The target is ribosome maturation factor RimM from unclassified Caldilineaceae.

Target sequence: MAPPCPDDHFVVGRVEKPHGIKGEVGIRVITDNHRRFAPRQILHSNLGRSPLTVLSTRRHKQALLVQFVEVRDRTAAESLRGAWLSVPEADVPEPEPGTWWIHDIVGSSVTTDTGLHLGVVTDVAATGANDVWEVRPDPDLGLSQPILLPAIREVVTEVDIPGRSVIVHLLPGLLPK

Starting minibinder sequence: RNRDDFVYFFSVKGVTEEYLRNFLGDYRGPILDMENDVILELIDGRYYVFVTKEAYAILEKIR

The predicted pose of the binder on its target:
Amino acid sequence: MAPPCPDDHFVVGRVEKPHGIKGEVGIRVITDNHRRFAPRQILHSNLGRSPLTVLSTRRHKQALLVQFVEVRDRTAAESLRGAWLSVPEADVPEPEPGTWWIHDIVGSSVTTDTGLHLGVVTDVAATGANDVWEVRPDPDLGLSQPILLPAIREVVTEVDIPGRSVIVHLLPGLLPK
Amino acid sequence: RNRDDFVYFFSVKGVTEEYLRNFLGDYRGPILDMENDVILELIDGRYYVFVTKEAYAILEKIR
């Protein structure tokens, strides 16, 4: 089982398939940092040619189509099929959530960025990746089970430790029925 | 595949299997194949979640 990247890299996306005959590749974007695919960014690949320099991008359906300087035809693009794309950890700012102290987060009130009170954090599951927060739902929501939240920047938008409060952005499907 | 290819991920009590599978299937986008990458064990109302070593290596490296 080959690793997706070196130990000192972070994964930012995966090449799904070539697109067209001029070397574009369709990429499933995994990072929540949109600038990782900006022109002139350097990405590393675990298959085929590496490193790769972003020349341009465009959206096509649900994929990001990327032209790399080093990939000029479909044959070269085929060598990247299924590749994991990564960047060195040194190029990534210090990570934030997921290093929260459990005792600082448990007991915090959880409110959405639209002002809806969701409940109170009752537990934090450390996963080795992004933590999972368990929220006891506010009774007014009528939910019969805990709400699970991934502790990622797209979801956890503000944390006020002294105030014992957290603001979250609800993604579709995060609330139980 | 056997359990030697899996590692513990986390556990949670009081959720339905349907909700937990939906949560995991979108945890960091469609990384986990719920049929092949995940084992759930239910003990005393608590689900223990195990994922393949391959999937875990990817999840811990996402930034």

Every structure here, and every verdict on whether a change helps, harms or preserves binding, is computed rather than measured.

Q: Good or bad for binding: Glu54→Asp with Tyr56→Leu in the binder?

A: Good, by prediction, so this candidate becomes the incumbent, the design that new substitutions build on and are compared with. Both sites lie in the second helix. Asp54 still rests against target Met1. Leu56 gives up tyrosine's hydrogen bond to the target's Thr127 backbone and only grazes that loop, while binder Glu60 gains contact with target Gly128. The contacts offer no clear reason for the gain.

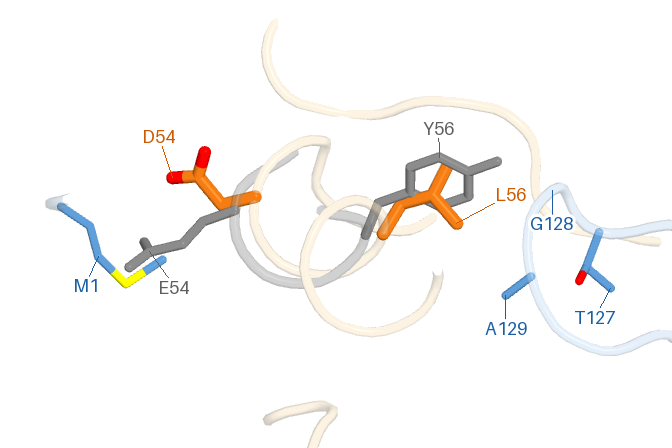
Tyr56→Leu and Glu54→Asp, with old side chains gray, new ones orange, and target Met1, Thr127, Gly128 and Ala129 blue. Only one of the repeated predictions is pictured each time, with dashes for its possible hydrogen bonds; a bond that most other predictions lack is treated as absent in the text.

Q: Is binding diminished in the candidate with Asp26→Ala and Glu60→Lys?

A: No, predicted binding is about the same, and the incumbent stays. In the first helix, Ala26 meets target Gly173, where aspartate had no stable partner. In the second, Lys60 keeps target Gly128 but loses Ala129. Those neighbours are uncharged, which may be why reversing the charge is tolerated.

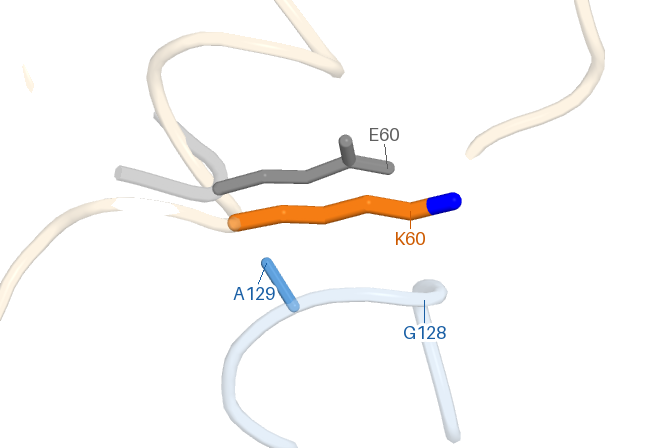
Glu60→Lys beside target Gly128 and Ala129.

Q: Would you estimate that Phe23→Met, Tyr27→Leu and Lys61→His together strengthen, weaken or preserve binding?

A: They weaken it greatly, by this estimate, and are dropped. From the first helix, Phe23 covers a hydrophobic target patch of Val132, Leu148, Leu149 and Pro150; methionine reaches only Leu148. Leu27 keeps target Pro150 but lacks tyrosine's hydroxyl and its bond to the Asn130 backbone. In the second helix, His61 loses lysine's salt bridge to target Glu89. Any of these losses could contribute.

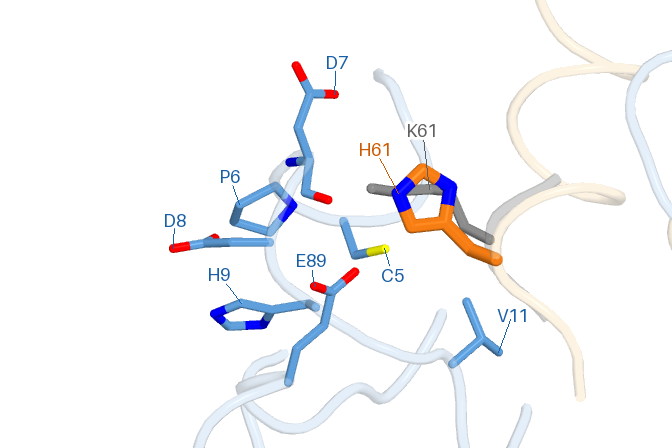
Lys61→His among target residues including Cys5, Asp7, Val11 and Glu89.

Q: Good or bad for binding: Tyr19→Ile with Leu56→Ala?

A: Very bad, as modelled, so the incumbent holds. Tyr19, in the first helix, lies against target Gln145, Leu148, Leu175 and Pro176 and hydrogen-bonds to the backbones of Leu148 and Leu174. Binder Leu56 only skims the target. The candidate cannot be placed reliably, so its contacts are unknown, but removing the well-connected tyrosine seems the likelier cause.

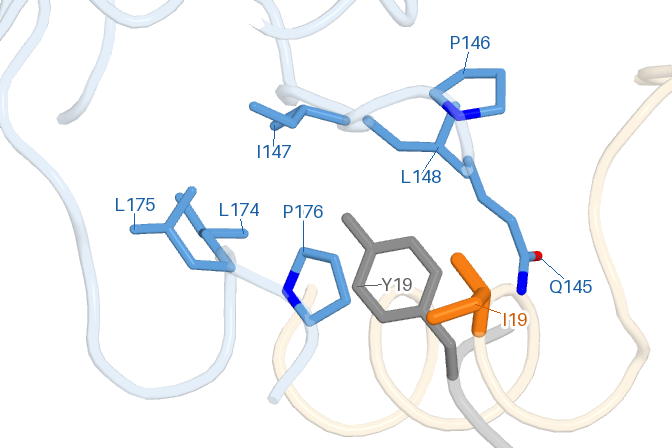
Tyr19→Ile with target residues including Gln145, Leu148, Leu174 and Pro176.

Q: Is binding diminished with Tyr19→Ile and Arg63→Phe?

A: Yes, predicted binding falls sharply, and neither is kept. The binder adopts a different position, with Ile19 against target Ile30, Thr31 and Asp32. At the binder's tail, Arg63's contacts with target Phe10, Val11 and Thr31 give way to Phe63's with target Arg14, Glu16 and Arg28. Perhaps the tyrosine helps hold the binder in place, though either substitution could contribute.

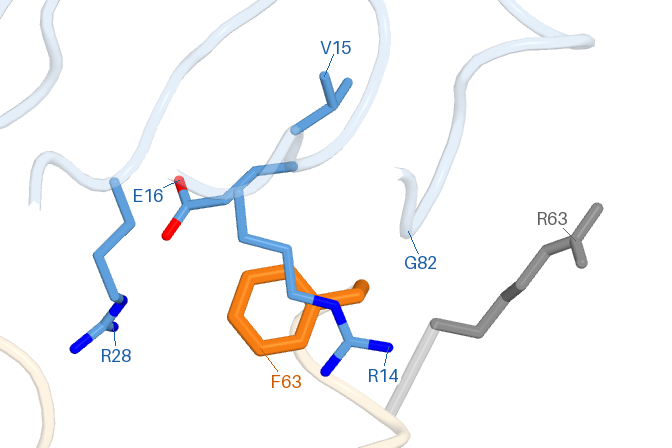
Arg63→Phe near target Arg14, Glu16 and Arg28, with the old binder overlaid on the new pose.

Q: What is your best estimate for Asp26→Ala with Pro30→Asp: stronger, weaker or unchanged binding?

A: Stronger, by this estimate, and both are carried forward. Ala26 sets its methyl group against target Leu174, a nonpolar neighbour that plausibly suits it better than a carboxylate, and binder Phe23 now reaches Leu174 too. In the following loop, Pro30 had brushed target Arg28, while Asp30 has no lasting contact. Ala26 brought no gain alongside Lys60, so it cannot take sole credit.

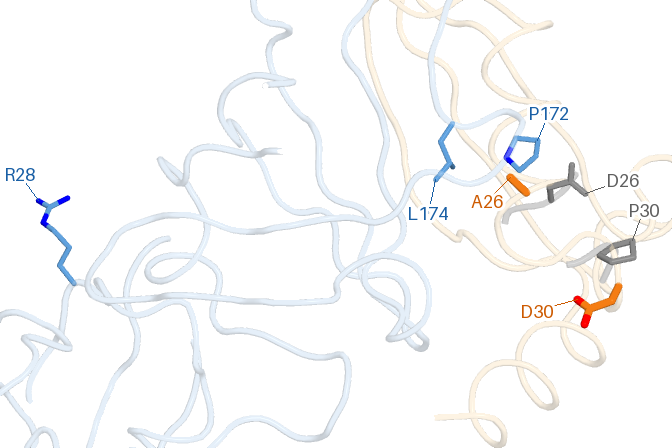
Asp26→Ala and Pro30→Asp with target Arg28, Pro172 and Leu174.

Q: Good or bad for binding: Tyr19→Lys with Phe23→Trp?

A: Bad, by a wide predicted margin, and the incumbent stands. Trp23 covers most of phenylalanine's patch and adds a hydrogen bond to the target's Leu148 backbone. Lys19, however, retains only target Gln145 and Pro176, losing the leucine contacts and backbone bonds. A flexible, charged chain is probably a poor stand-in for the ring and its hydroxyl.

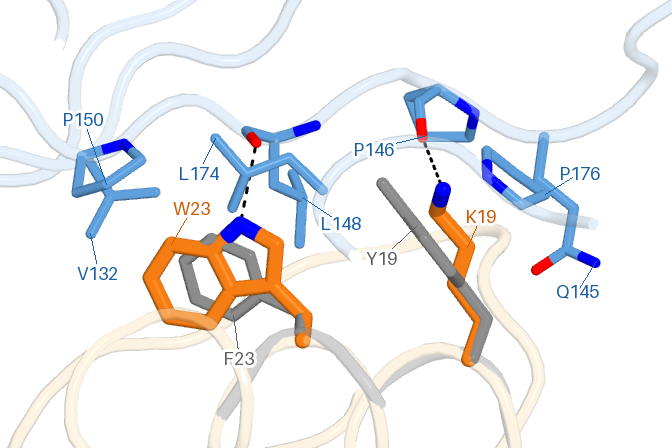
Tyr19→Lys and Phe23→Trp near target Val132, Gln145, Leu148 and Pro176, overlaid in the new pose.

Q: Is binding diminished with Phe9→Ser and Val15→Ser?

A: Yes, diminished in the prediction, so both are discarded. On the first strand, Phe9's packing against target Thr127 becomes a hydrogen bond to its backbone. In the next loop, Val15's contact with target Pro146 becomes a hydrogen bond to Gln145. Binder Phe10 also loses target Val132. The new bonds, which compete with water, may not repay the lost nonpolar contact.

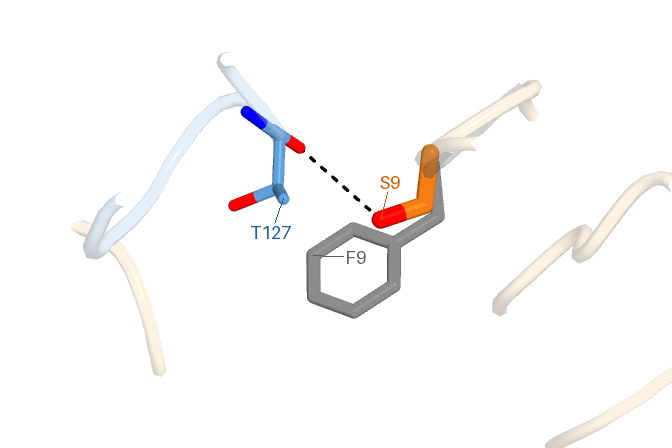
Phe9→Ser beside target Thr127, overlaid in the new pose.

Q: Would you expect Gly14→Tyr with Glu60→Val to strengthen, weaken or preserve binding?

A: The pair is expected to weaken it severely and is set aside. In the incumbent, loop residue Gly14 lightly touches target Gln145 and Pro146, as Glu60 does Gly128 and Ala129. No trustworthy arrangement emerges for the candidate, so contacts cannot explain the result. Tyrosine might be too bulky for this loop, but that is conjecture.

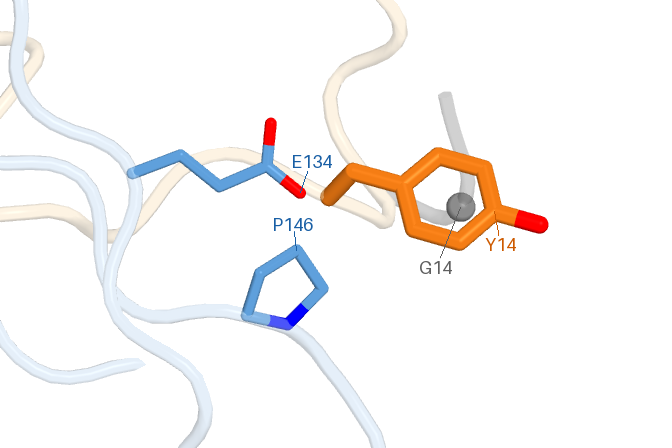
Gly14→Tyr near target Glu134 and Pro146, with the candidate laid onto the incumbent's pose.

Q: Good or bad for binding: Phe9→His with Tyr19→Ile?

A: Very bad, computationally, and nothing is adopted. His9 stays against target Thr127 and adds a bond to its backbone. Ile19 holds target Gln145 and Pro176 but loses Leu148, Leu174 and Leu175, along with the backbone hydrogen bonds. Ile19 has now fared very poorly with three different partners, which points to tyrosine's loss as the shared problem.

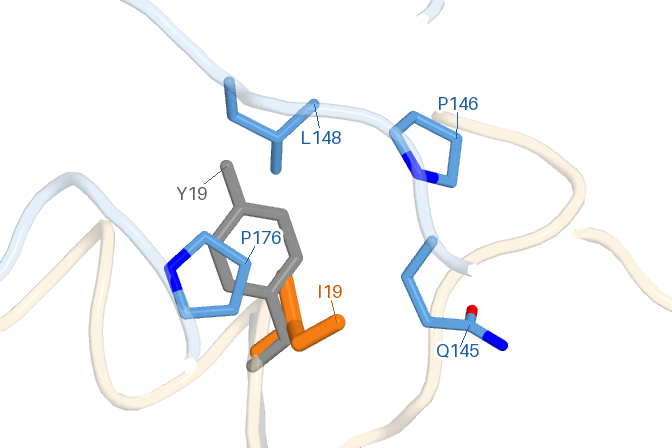
Tyr19→Ile near target Gln145, Pro146, Leu148 and Pro176, overlaid in the new pose.

Q: Is binding diminished with Phe10→Val and Phe23→Leu?

A: Yes, modelled binding is far weaker, and the incumbent remains. On the first strand, Val10 keeps target Thr127 but no longer reaches Val132. Leu23 keeps only target Leu148, giving up Val132, Leu149, Pro150 and Leu174. Both replacements are hydrophobic, which suggests that this surface also needs the reach or flat shape of a ring.

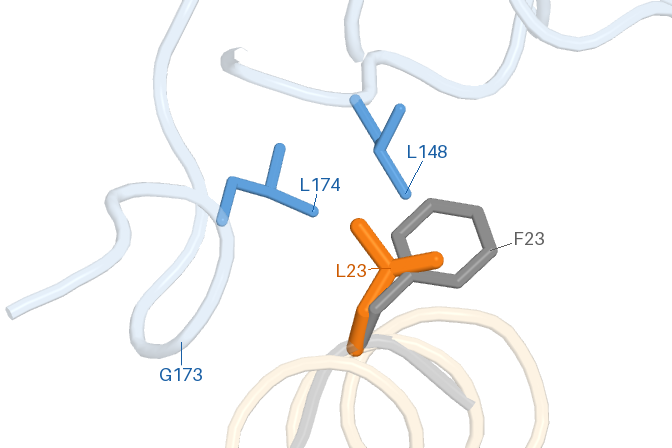
Phe23→Leu near target Leu148, Gly173 and Leu174, overlaid in the new pose.

Q: By your best estimate, do Val12→Tyr, Phe23→Tyr and Glu60→Phe strengthen, weaken or preserve binding?

A: They weaken it greatly, by this estimate, and none is retained. On the first strand, Tyr12 extends valine's contact with target Leu148 to Ala125, Val132 and Glu134, and bonds to the Val132 backbone. Tyr23 keeps phenylalanine's partners, Phe60 settles against target Gly128, and binder Thr16 stops packing against target Gln145. These contacts hardly explain so large a drop, though burying Tyr23's hydroxyl might be costly.

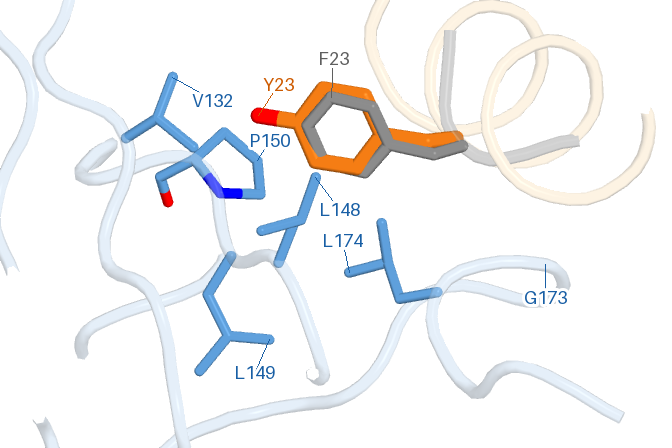
Phe23→Tyr near target Val132, Leu148, Pro150 and Leu174, overlaid in the new pose.

Q: Good or bad for binding: Phe9→His, Ala26→Arg and Tyr27→Trp?

A: Bad, with a large predicted loss, so the incumbent continues. His9 again bonds to the target's Thr127 backbone. Arg26 leaves target Leu174 for Pro172, bonding to its backbone. Trp27 keeps target Asn130 and Pro150 and gains Val132, but loses Ile152 and the hydrogen bond to Asn130. Tyrosine's particular fit may matter, though the substitutions cannot be separated.

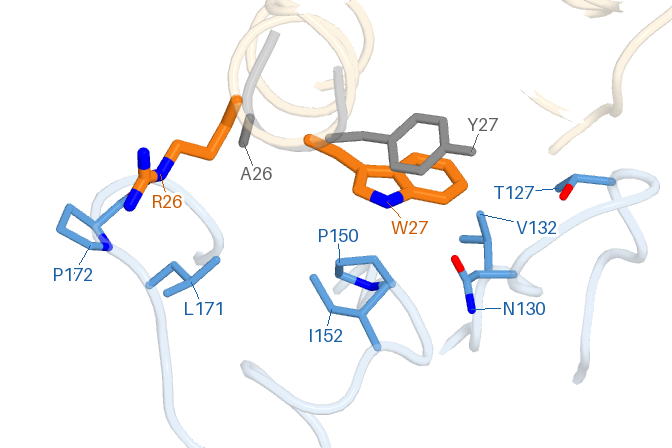
Tyr27→Trp and Ala26→Arg near target Asn130, Pro150, Ile152 and Pro172, overlaid in the new pose.

Q: Is binding diminished with Gly25→Ile, Asp30→Asn and Asp54→Glu?

A: No; it is predicted to be enhanced, and this candidate becomes the incumbent. None of these positions holds a stable target contact before or after, and the only addition is binder Glu60 against target Ala129, so the contacts explain little. Replacing flexible Gly25 may steady the first helix, but the changes in the loop and second helix could equally matter.

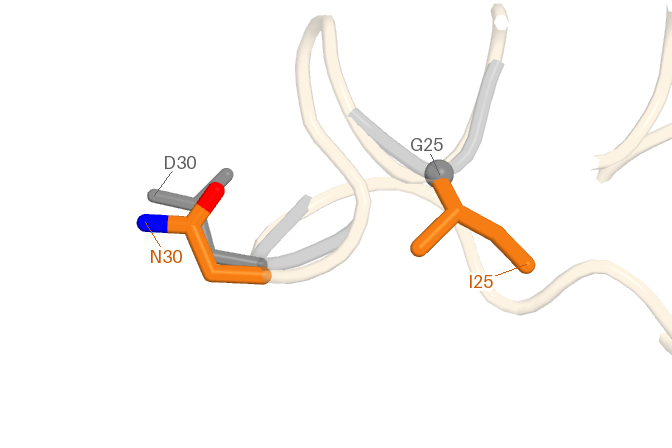
Asp30→Asn and Gly25→Ile, overlaid in the new pose, with no target residue close enough to draw.

Q: Would you estimate that Gly14→Ser with Phe23→Thr strengthens, weakens or preserves binding?

A: Weakens, by this estimate, so the pair is left behind. Ser14 grazes target Gln145 and Pro146 much as glycine does. Thr23 touches only Leu148 of the target's hydrophobic patch, and binder Thr16 loses its hydrogen bond and packing with target Gln145. Uncovering the patch is a plausible cause, as with methionine and leucine here.

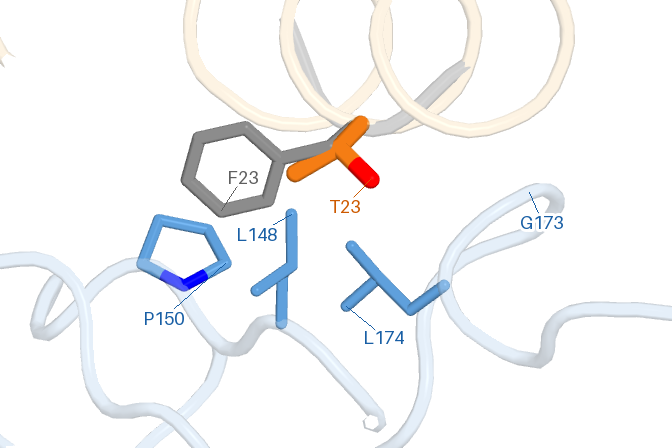
Phe23→Thr near target Leu148, Pro150, Gly173 and Leu174, overlaid in the new pose.

Q: Good or bad for binding: Tyr8→Phe with Tyr27→Leu?

A: Very bad, according to the prediction, and the incumbent is unchanged. Position 8, on the first strand, has no persistent target contact either way. Leu27 keeps target Pro150 but loses Ile152 and Asn130, hydrogen bond included. Binder Thr16 also lets go of target Gln145, and binder Arg63 of target Glu96. Losing Tyr27 is the more likely explanation.

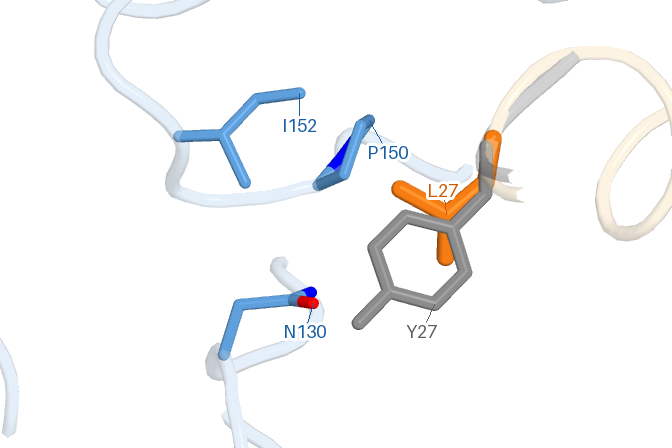
Tyr27→Leu near target Asn130, Pro150 and Ile152, overlaid in the new pose.

Q: Is binding diminished with Phe10→Ser and Asn22→Gln?

A: Yes, computed binding is diminished, and neither goes forward. In the first helix, Asn22 only brushes target Gly173, whereas the longer Gln22 bonds to the backbones of Gly173 and Leu175. But Ser10 merely skims target Ala125 through Thr127, where phenylalanine lay against Thr127 and Val132. The lost packing appears to outweigh the added bonds.

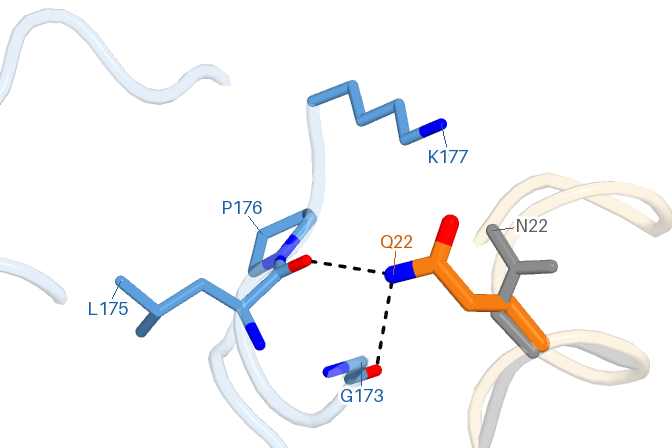
Asn22→Gln near target Gly173, Leu175, Pro176 and Lys177, overlaid in the new pose.

Q: Could you estimate whether Tyr8→Ser with Gly14→Ala strengthens, weakens or preserves binding?

A: Preserves it, by this estimate, so the incumbent keeps its place. Ser8, like tyrosine, finds no regular target partner, and Ala14 remains in glancing contact with target Gln145 and Pro146. Position 8 seems not to need its ring, and position 14 appears to have room for a methyl group.

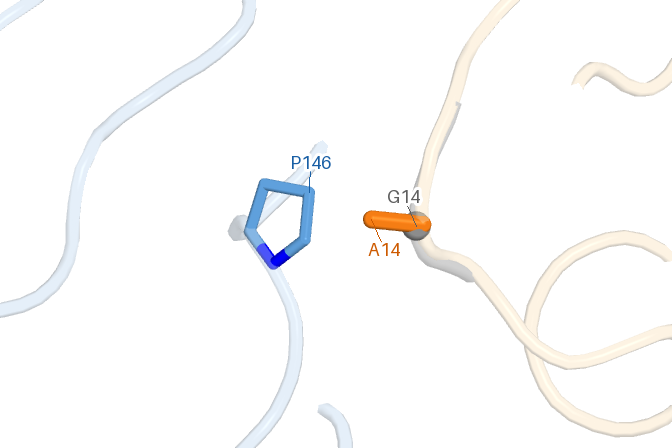
Gly14→Ala beside target Pro146, overlaid in the new pose.

The best design overall carries Gly25→Ile, Asp26→Ala, Pro30→Asn and Tyr56→Leu, with position 54 back at glutamate. It is predicted to bind far better than the start, and its interface is modelled with confidence.

Final sequence: RNRDDFVYFFSVKGVTEEYLRNFLIAYRGNILDMENDVILELIDGRYYVFVTKEALAILEKIR

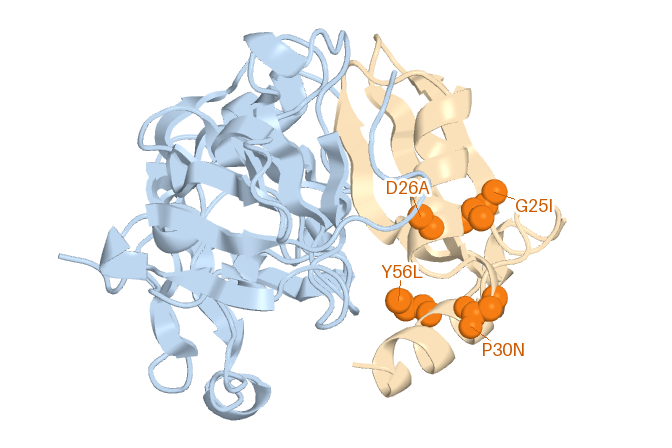
The final complex, with the target pale blue, the binder pale orange, and side chains that differ from the start as orange spheres.

The predictions favor a binder whose first helix presents aromatic side chains, though no substitution was tested alone. Tyr19 supplies a ring and a hydroxyl for target Leu148, Leu174 and their backbones. Phe23 spans the target's hydrophobic patch around Val132, Leu148 and Pro150, and Tyr27 bonds to target Asn130 while resting on Pro150 and Ile152.

Around this core, they favor binder Phe9 and Phe10 against target Thr127, and compact nonpolar residues in Val12, Val15 and Ala26 against target Leu148, Pro146 and Leu174 respectively. Polar links join binder Thr16 to target Gln145 and binder Arg63 to target Glu96.

They argue against replacing the binder's Tyr19, Phe23 or Tyr27, shrinking Phe9 or Phe10, and, less certainly, putting bulk at position 14. They also discourage trading aromatic packing for extra hydrogen bonds.